Mutational analysis of a nanobody against RNA polymerase factor sigma-70

The target is RNA polymerase factor sigma-70 from Actinomycetes, possibly a single domain of it: MPIQGGGLRAALASVNRQPAVAFYLWRKPEGAYLPLTIDVLRVKGGAITEIVTFHDDQFPRLGLPERLPADGTE

The starting nanobody, numbered sequentially rather than by an antibody scheme, is: QVQLQESGGGLVQPGGSLRLSCIASGRTSGISMMGWFRQVPGKERTFVSGIKFVTDEPYYVNSVKGRFTISRDRAKNTVYLQMNSLKPEDTAVYYCAAIDLLTADYYWGQGTQVTVSS

The two are predicted to dock like this:
């Protein structure tokens, strides 16, 4: 996923067997991508019909990484 | 294939305003979020603002809150970024992006230059 988003990284996830996308925002002081939101998606007929958004404080409870490393380093 | 075309960039004095537009065409049925990124030469591309299509929920990074407004026109597959109170540090190439939330795939426009200089 190294070419995604320049400063905003999207990662596929699953929450309660529903598709989800976790977003991480680049934080220059921390040198890492830190949690921003996770969008849980309701899909009908191949299209997204509903999005439920959880914020950064829910990432640990949902089993998601609490940071991602910088792109392409080391 | 999704194709994105930005417009509305230009030269403006500090304190001025610009409105960027981005029109999506091609296979747009999978696009569920669009947004704006910006890049200064020699630096990494950074996120500025985004809008999710199902909810019309906007998001702004802190450095632009209160100055920039993202909106969209559902009928025209177009997203706008109204940029007010522009500062020299807003100078960058602004890229439109479209995101398929089901695949986490990003699609990029070619960019439009914004220059804020006295």
């Amino acid at each position: 996923m190294p070419i995604q988003g320049g400063g905003l990284r999207a990662a596929l996830a699953s929450v309660n067997r529903q598709p989800a996308v976790a977003f991480y925002l680049w934080r220059k002081p921390e040198g890492a991508y830190l949690p921003l939101t996770i969008d849980v998606l309701r899909v009908k007929g191949g299209a997204i019909t509903e999005i439920v958004t959880f914020h950064d404080d829910q990432f640990p409870r949902l089993g998601l990484p609490e940071r991602l490393p910088a792109d392409g380093t080391e | 294939q999704v194709q994105l075309q930005e417009s509305g960039g230009g030269l403006v004095q500090p304190g001025g305003s610009l409105r960027l537009s981005c029109i999506a065409s091609g296979r747009t049925s999978g696009i569920s979020m669009m947004g704006w990124f910006r890049q200064v030469p020699g630096k990494e591309r950074t996120f500025v603002s985004g809008i999710k299509f199902v909810t019309d929920e906007p998001y702004y990074v802190n450095s632009v809150k209160g100055r920039f407004t993202i909106s969209r026109d559902r009928a025209k597959n177009t997203v706008y970024l109204q940029m007010n109170s522009l500062k020299p540090e807003d100078t960058a190439v602004y890229y439109c992006a479209a995101i398929d939330l089901l695949t986490a795939d990003y699609y990029w426009g070619q960019g439009t230059q914004v220059t804020v200089s006295s």

All structures and binding effects described here are computed, and none has been tested by experiment.

When the first candidate, carrying K52R, T55S and T103L, is modeled, the complex is greatly destabilized. In the starting binder, K52 of CDR2 forms a salt bridge with target D39, while T55 in CDR2 and T103 in CDR3 only graze target I51 and L12, respectively. The candidate has no reliable placement on the target, so the loss cannot be traced to one mutation. The starting design remains the parent sequence.

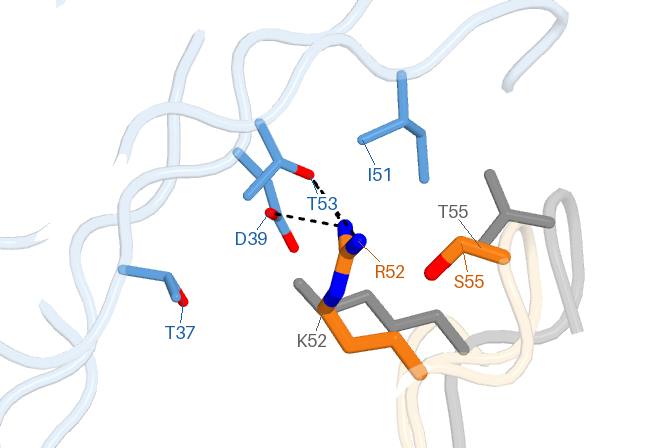
K52R and T55S near target T37, D39, I51 and T53, with old side chains in gray, new ones in orange and target residues in blue. Dashes in these pictures mark polar contacts in a single prediction; some don't hold up in repeat predictions, and the text doesn't count them.

For predicted binding, the CDR1 mutation S32A is beneficial. The serine makes only marginal contact with target I48, whereas the alanine rests against target F23. A methyl group plausibly suits this aromatic surface better than a hydroxyl does. Elsewhere, binder R45 gains a backbone hydrogen bond with target G6, and a few packing contacts are exchanged. This candidate becomes the parent sequence.

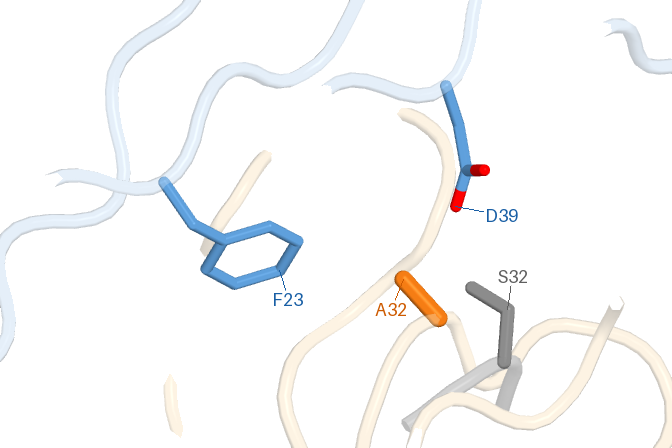
S32A near target F23 and D39, with the old binder laid onto the new pose.

With L102M and Y106F in CDR3, predicted affinity probably stays level with that of the parent sequence. Methionine covers target L41 and I48 as leucine does. Phenylalanine keeps the ring contacts with target Q4 and A10 but gives up the tyrosine's hydrogen bond to the backbone of target L8, which suggests that this bond is dispensable. The parent sequence is unchanged.

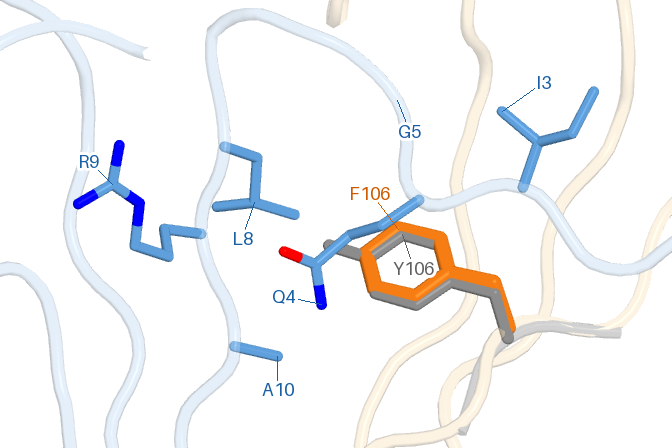
Y106F beside target Q4, G5, L8 and A10.

Where Y59T and D100L are made, the binder's predicted affinity climbs. In CDR2, the smaller threonine keeps the contact with target L36 and loses that with T37. In CDR3, leucine removes a negative charge but, like the aspartate, only brushes target V21. These contacts do not explain the gain, and neither mutation can be credited alone. Both enter the parent sequence.

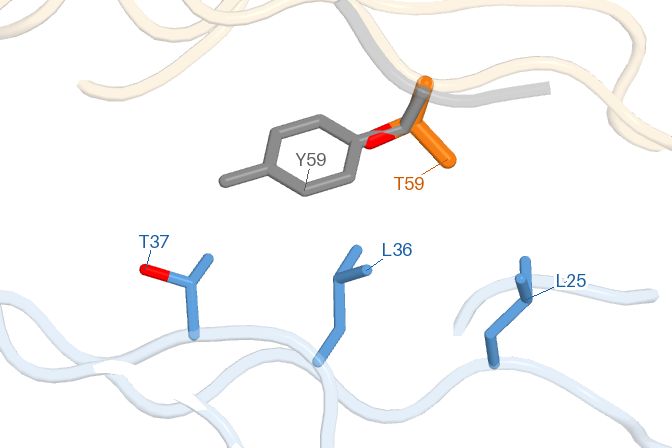
Y59T beside target L25, L36 and T37.

The binder bearing V54M is expected to hold the target about as well as the parent sequence does. Valine and methionine at this CDR2 position both lie against target I51, so the longer hydrophobic side chain finds no additional partner. The mutation is not kept.

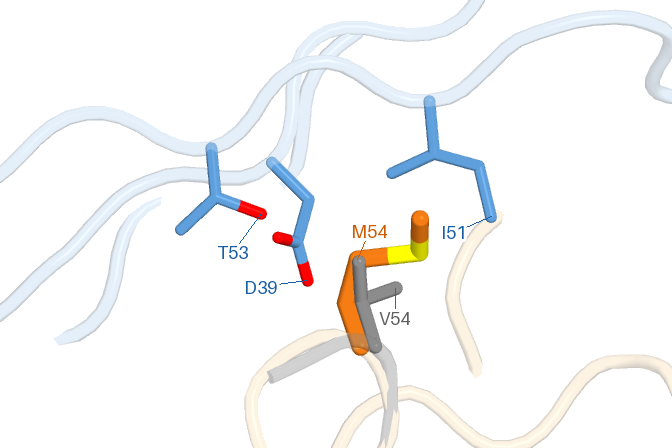
V54M near target D39, I51 and T53.

The modeled interface for L101D is likely about as favorable as that of the parent sequence. In CDR3, L101 contacts target D39, L41 and I48. Aspartate retains the first two contacts but puts a negative charge beside target D39, and binder K52 loses its contact with target F23 and its hydrogen bond to T37. These changes look unfavorable and leave the neutral result unexplained. Leucine is retained.

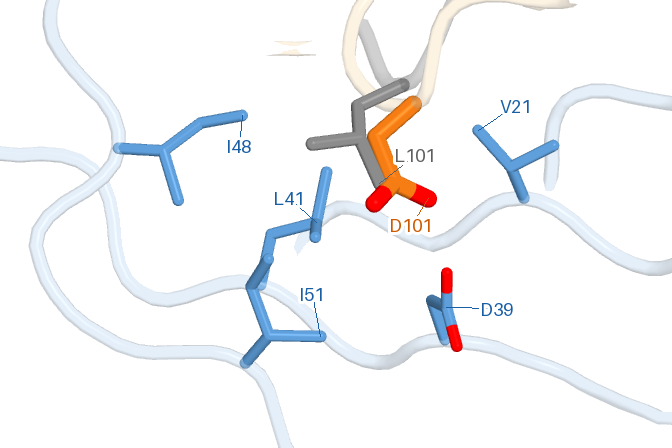
L101D among target V21, D39, L41 and I48.

When T103N and Y106N are modeled in CDR3, the complex is destabilized. Binder N103 has no stable partner. N106 still hydrogen-bonds to the backbone of target L8, but lies against target G7 and L8 instead of Q4 and A10. The binder shifts, and its framework residues R45 and F47 lose their backbone hydrogen bonds with target G6. The ring at 106 may help hold this arrangement, although its role is not isolated. Neither mutation is kept.

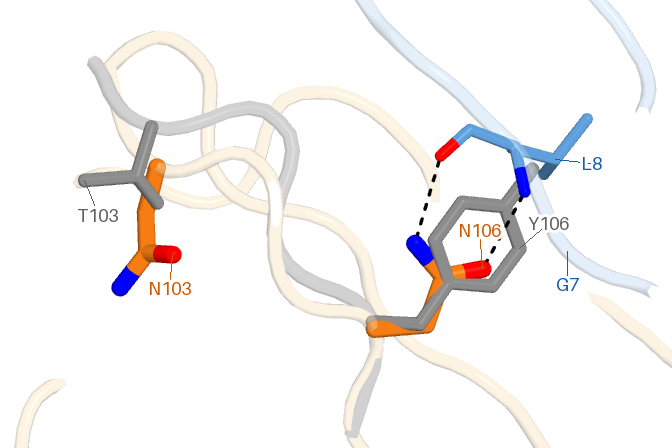
Y106N and T103N with target G7 and L8, the old binder laid onto the new pose.

For predicted binding, the combination of A32R, L100F and D105T is very harmful. In the parent sequence, A32 sits against target F23, L100 lightly touches target V21, and D105 in CDR3 contacts target P2. A long, charged arginine may fit poorly beside the aromatic ring, but the candidate yields no dependable bound structure in which to check this. It is set aside.

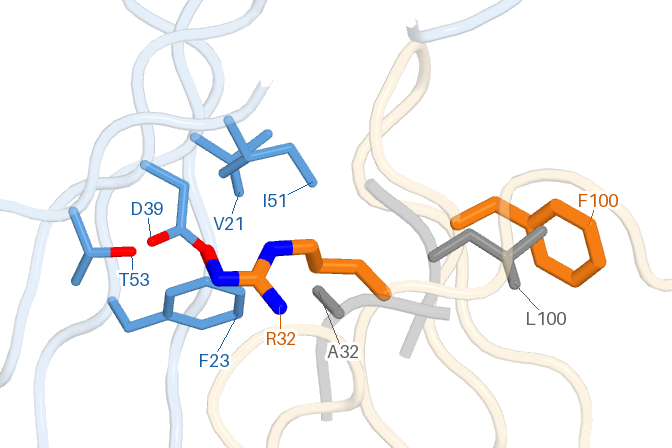
A32R and L100F near target V21, F23 and D39.

The predicted affinity of the candidate with T55S and T59D probably sinks far below that of the parent sequence. Serine lacks threonine's methyl group and loses the contact with target T53. Aspartate still meets target L36, but brings a charge to a hydrophobic side chain, and binder K52 no longer packs against target T37. Either CDR2 mutation could be responsible, and both are dropped.

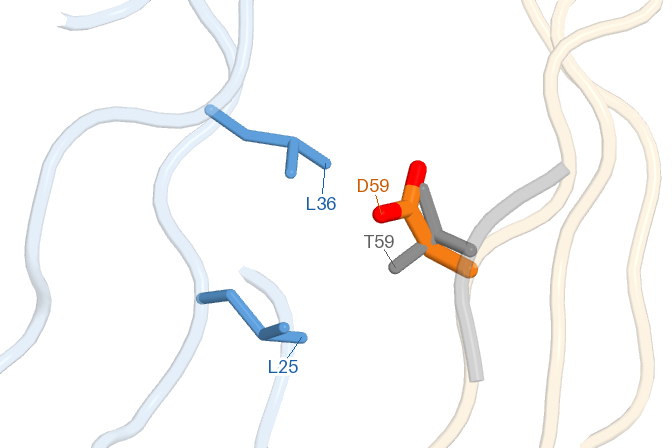
T59D beside target L25 and L36.

Where V54S, L101I and D105P are made, predicted affinity falls steeply. Serine exchanges packing against target I51 for hydrogen bonds to target D39 and T53. Isoleucine keeps target L41 and I48 and reaches V21 in place of D39, while proline loses target P2. Binder L102, A104 and W108 also lose contacts, so the branched isoleucine or the rigid proline may distort CDR3. The new hydrogen bonds apparently do not compensate, and the parent sequence stands.

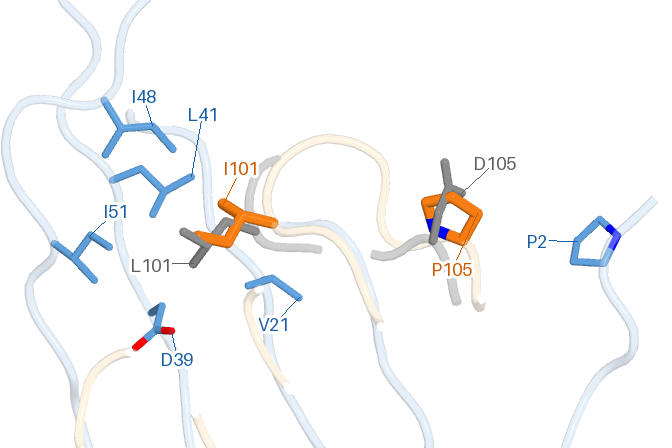
L101I and D105P with target P2, V21, L41 and I48.

The binder bearing D105I alone is predicted to hold the target less well than the parent sequence does. Isoleucine fails to maintain the aspartate's contact with target P2. Binder Y106 gains target G5, but binder W108 and K52 lose packing against target Q4 and T37, respectively. Aspartate may therefore help position the end of CDR3 along the target's N-terminal segment, and it is retained.

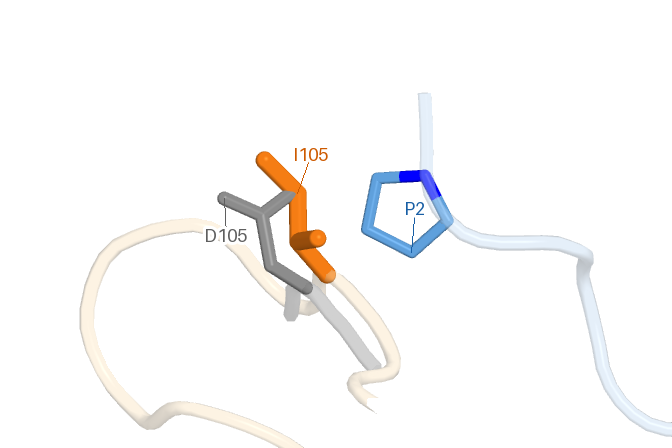
D105I near target P2.

The modeled interface for K52R, V54I and L102Y is likely worse than that of the parent sequence. Arginine preserves the salt bridge with target D39 and hydrogen-bonds to target T37 and T53, but lacks lysine's contact with target F23. Isoleucine stays on target I51, while tyrosine keeps target L41 and loses I48. Binder E57 also loses its hydrogen bond to target H55. Reduced hydrophobic packing may contribute, and none of the mutations is adopted.

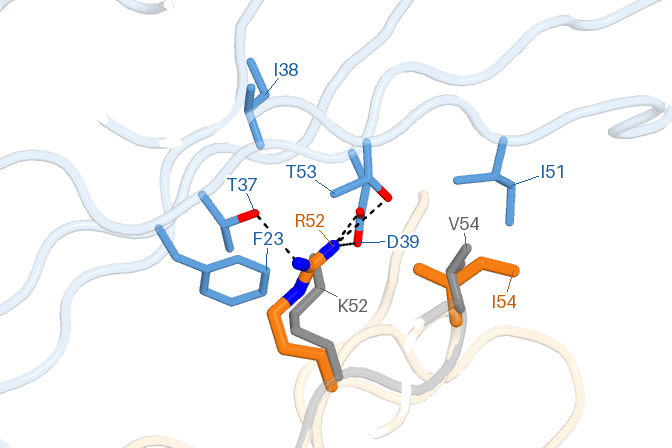
K52R and V54I near target F23, T37, D39, I51 and T53.

When T103S, A104T and Y106F are modeled, the complex is strongly destabilized, and no clear binding arrangement emerges. In the parent sequence, T103 hardly reaches the target, whereas A104 fits against target A10 and L12. Because Y106F is tolerated in an earlier candidate, crowding by the branched threonine at 104 is a reasonable, though unproven, explanation. The candidate is discarded.

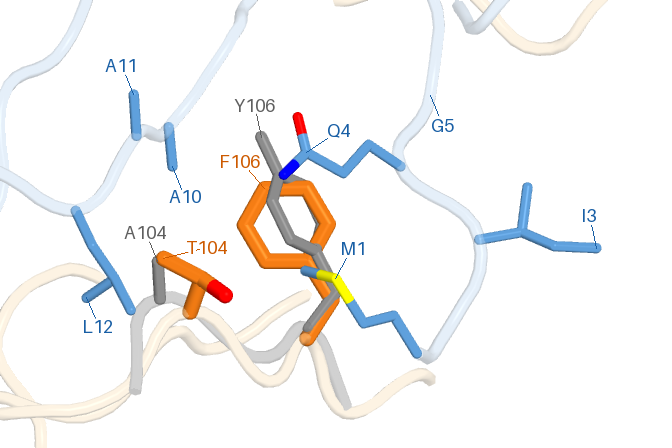
Y106F and A104T near target Q4, A10 and L12, with the candidate laid onto the earlier design's pose.

For predicted binding, I99F together with L101R is severely detrimental. Both CDR3 positions face largely hydrophobic surface in the parent sequence, I99 at target F23 and L101 at target L41 and I48, next to D39. Although arginine could in principle pair with that aspartate, the candidate cannot be placed with confidence. Since the smaller L101D is tolerated, added bulk seems a likelier cause than polarity alone. Neither mutation is kept.

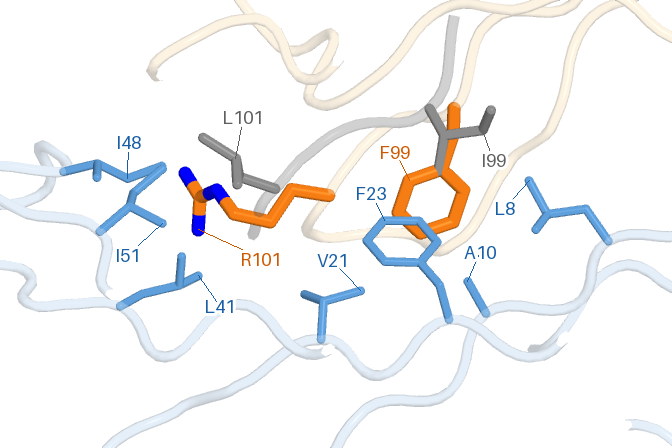
L101R and I99F among target V21, F23, L41 and I48.

The E57D candidate's predicted affinity probably remains level with that of the parent sequence. In CDR2, glutamate both packs against and hydrogen-bonds to target H55, which the shorter aspartate scarcely reaches. That interaction thus appears to contribute little, and the parent sequence keeps E57.

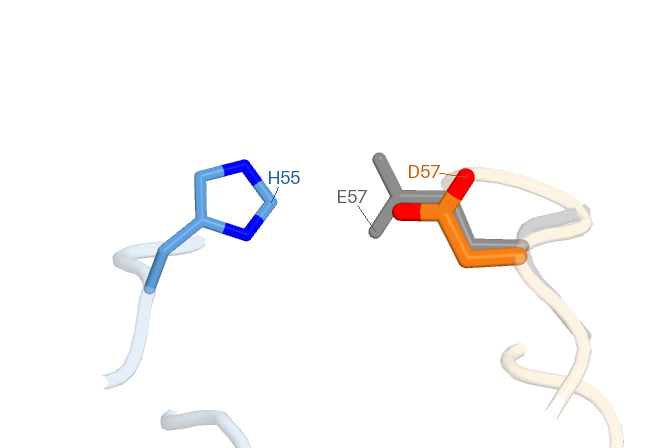
E57D beside target H55.

Where V54K, L102M and Y106F are made, predicted affinity rises. Lysine keeps the packing against target I51 and adds a hydrogen bond to its backbone. Methionine contacts target V43 and I48 rather than L41 and I48, and phenylalanine stays on target Q4 and A10 without the bond to L8. The latter two mutations are neutral as a pair in an earlier parent sequence, which points toward V54K without isolating it. All three are carried forward.

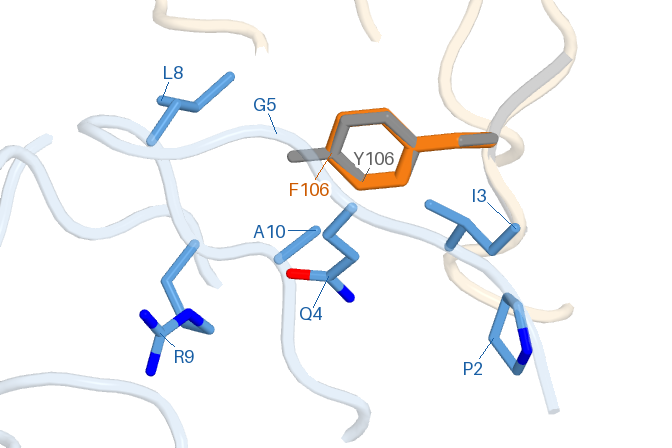
Y106F alongside target Q4, G5, L8 and A10.

The binder bearing A32Y, K52L and I99Y is expected to bind more weakly than the parent sequence. Y32 spreads from target F23 across V21, L41, I48 and I51 and hydrogen-bonds to target D39, while Y99 adds target A10. However, L52 cannot form lysine's salt bridge with target D39 or its hydrogen bond to T37. The binder shifts, breaking the bonds from its R45 and K54 to the backbone of target G6 and I51. The broader packing seems not to offset these polar losses, and the candidate is rejected.

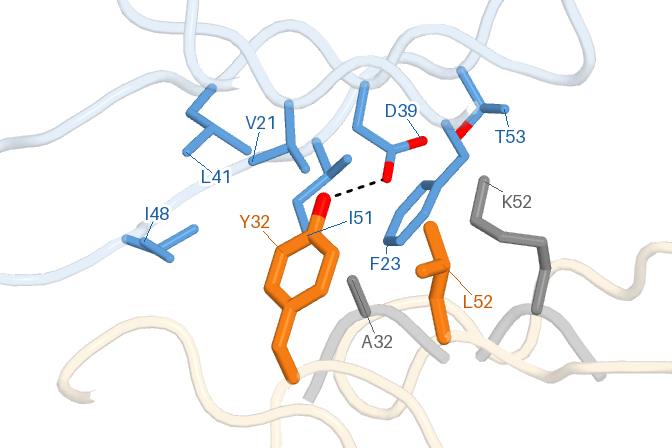
A32Y and K52L among target F23, D39, L41, I48 and I51.

The modeled interface for M33I and A104F is likely far worse than that of the parent sequence. Binder M33 in CDR1 normally lies against target F23, and A104 against target A10 and L12, but this candidate finds no convincing pose. As with A104T, a larger residue at 104 may lack room, although the branched isoleucine at 33 could also contribute. Neither mutation is kept.

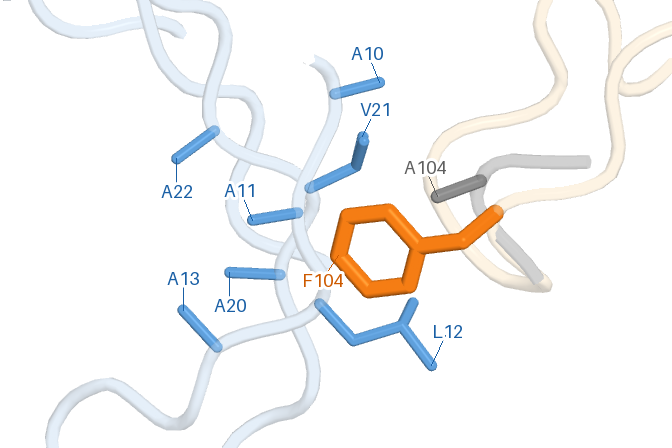
A104F near target A10, L12 and V21, with the candidate laid onto the earlier design's pose.

The best design overall carries S32A, V54K, Y59T, D100L, L102M and Y106F, and is predicted to bind far better than the starting nanobody, with a confidently modeled interface. Its sequence is: QVQLQESGGGLVQPGGSLRLSCIASGRTSGIAMMGWFRQVPGKERTFVSGIKFKTDEPTYVNSVKGRFTISRDRAKNTVYLQMNSLKPEDTAVYYCAAILLMTADFYWGQGTQVTVSS

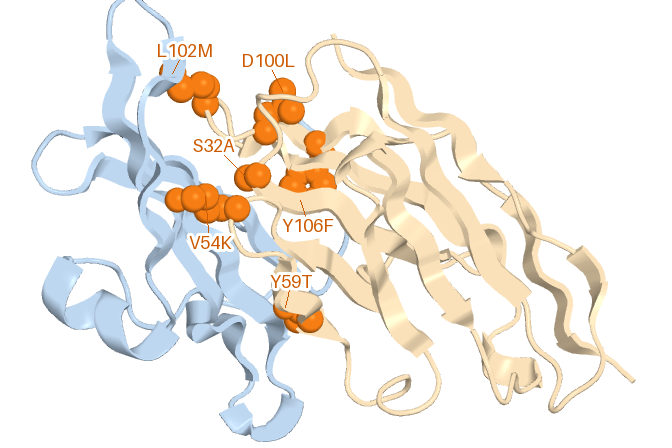
The whole final complex, with the target in pale blue, the binder in pale orange and side chains that differ from the start as orange spheres.

Taken together, the predictions favor a binder that covers the target's strands with nonpolar side chains of modest size. Binder A32, M33 and I99 gather around target F23, L101 and M102 cover target L41, V43 and I48, and a small A104 fits against target A10 and L12. Toward the target's N terminus, framework R45 and F47 make backbone hydrogen bonds with target G6, flanked by binder F37 and W108. Here the models prefer aspartate at binder position 105 and an aromatic ring at 106, with no need for a hydroxyl.

In CDR2, the predictions favor side chains that combine packing with a polar bond: K52 reaching target T37 and D39, and K54 lying along target I51 and bonding to its backbone. Threonines suit binder positions 55 and 59, while 57 and 101 tolerate aspartate. The models disfavor isoleucine at 105 and, on the less certain evidence of combined mutations, replacing K52 or T55, enlarging A32, I99 or A104, placing a negative charge at 59, and removing the ring at 106.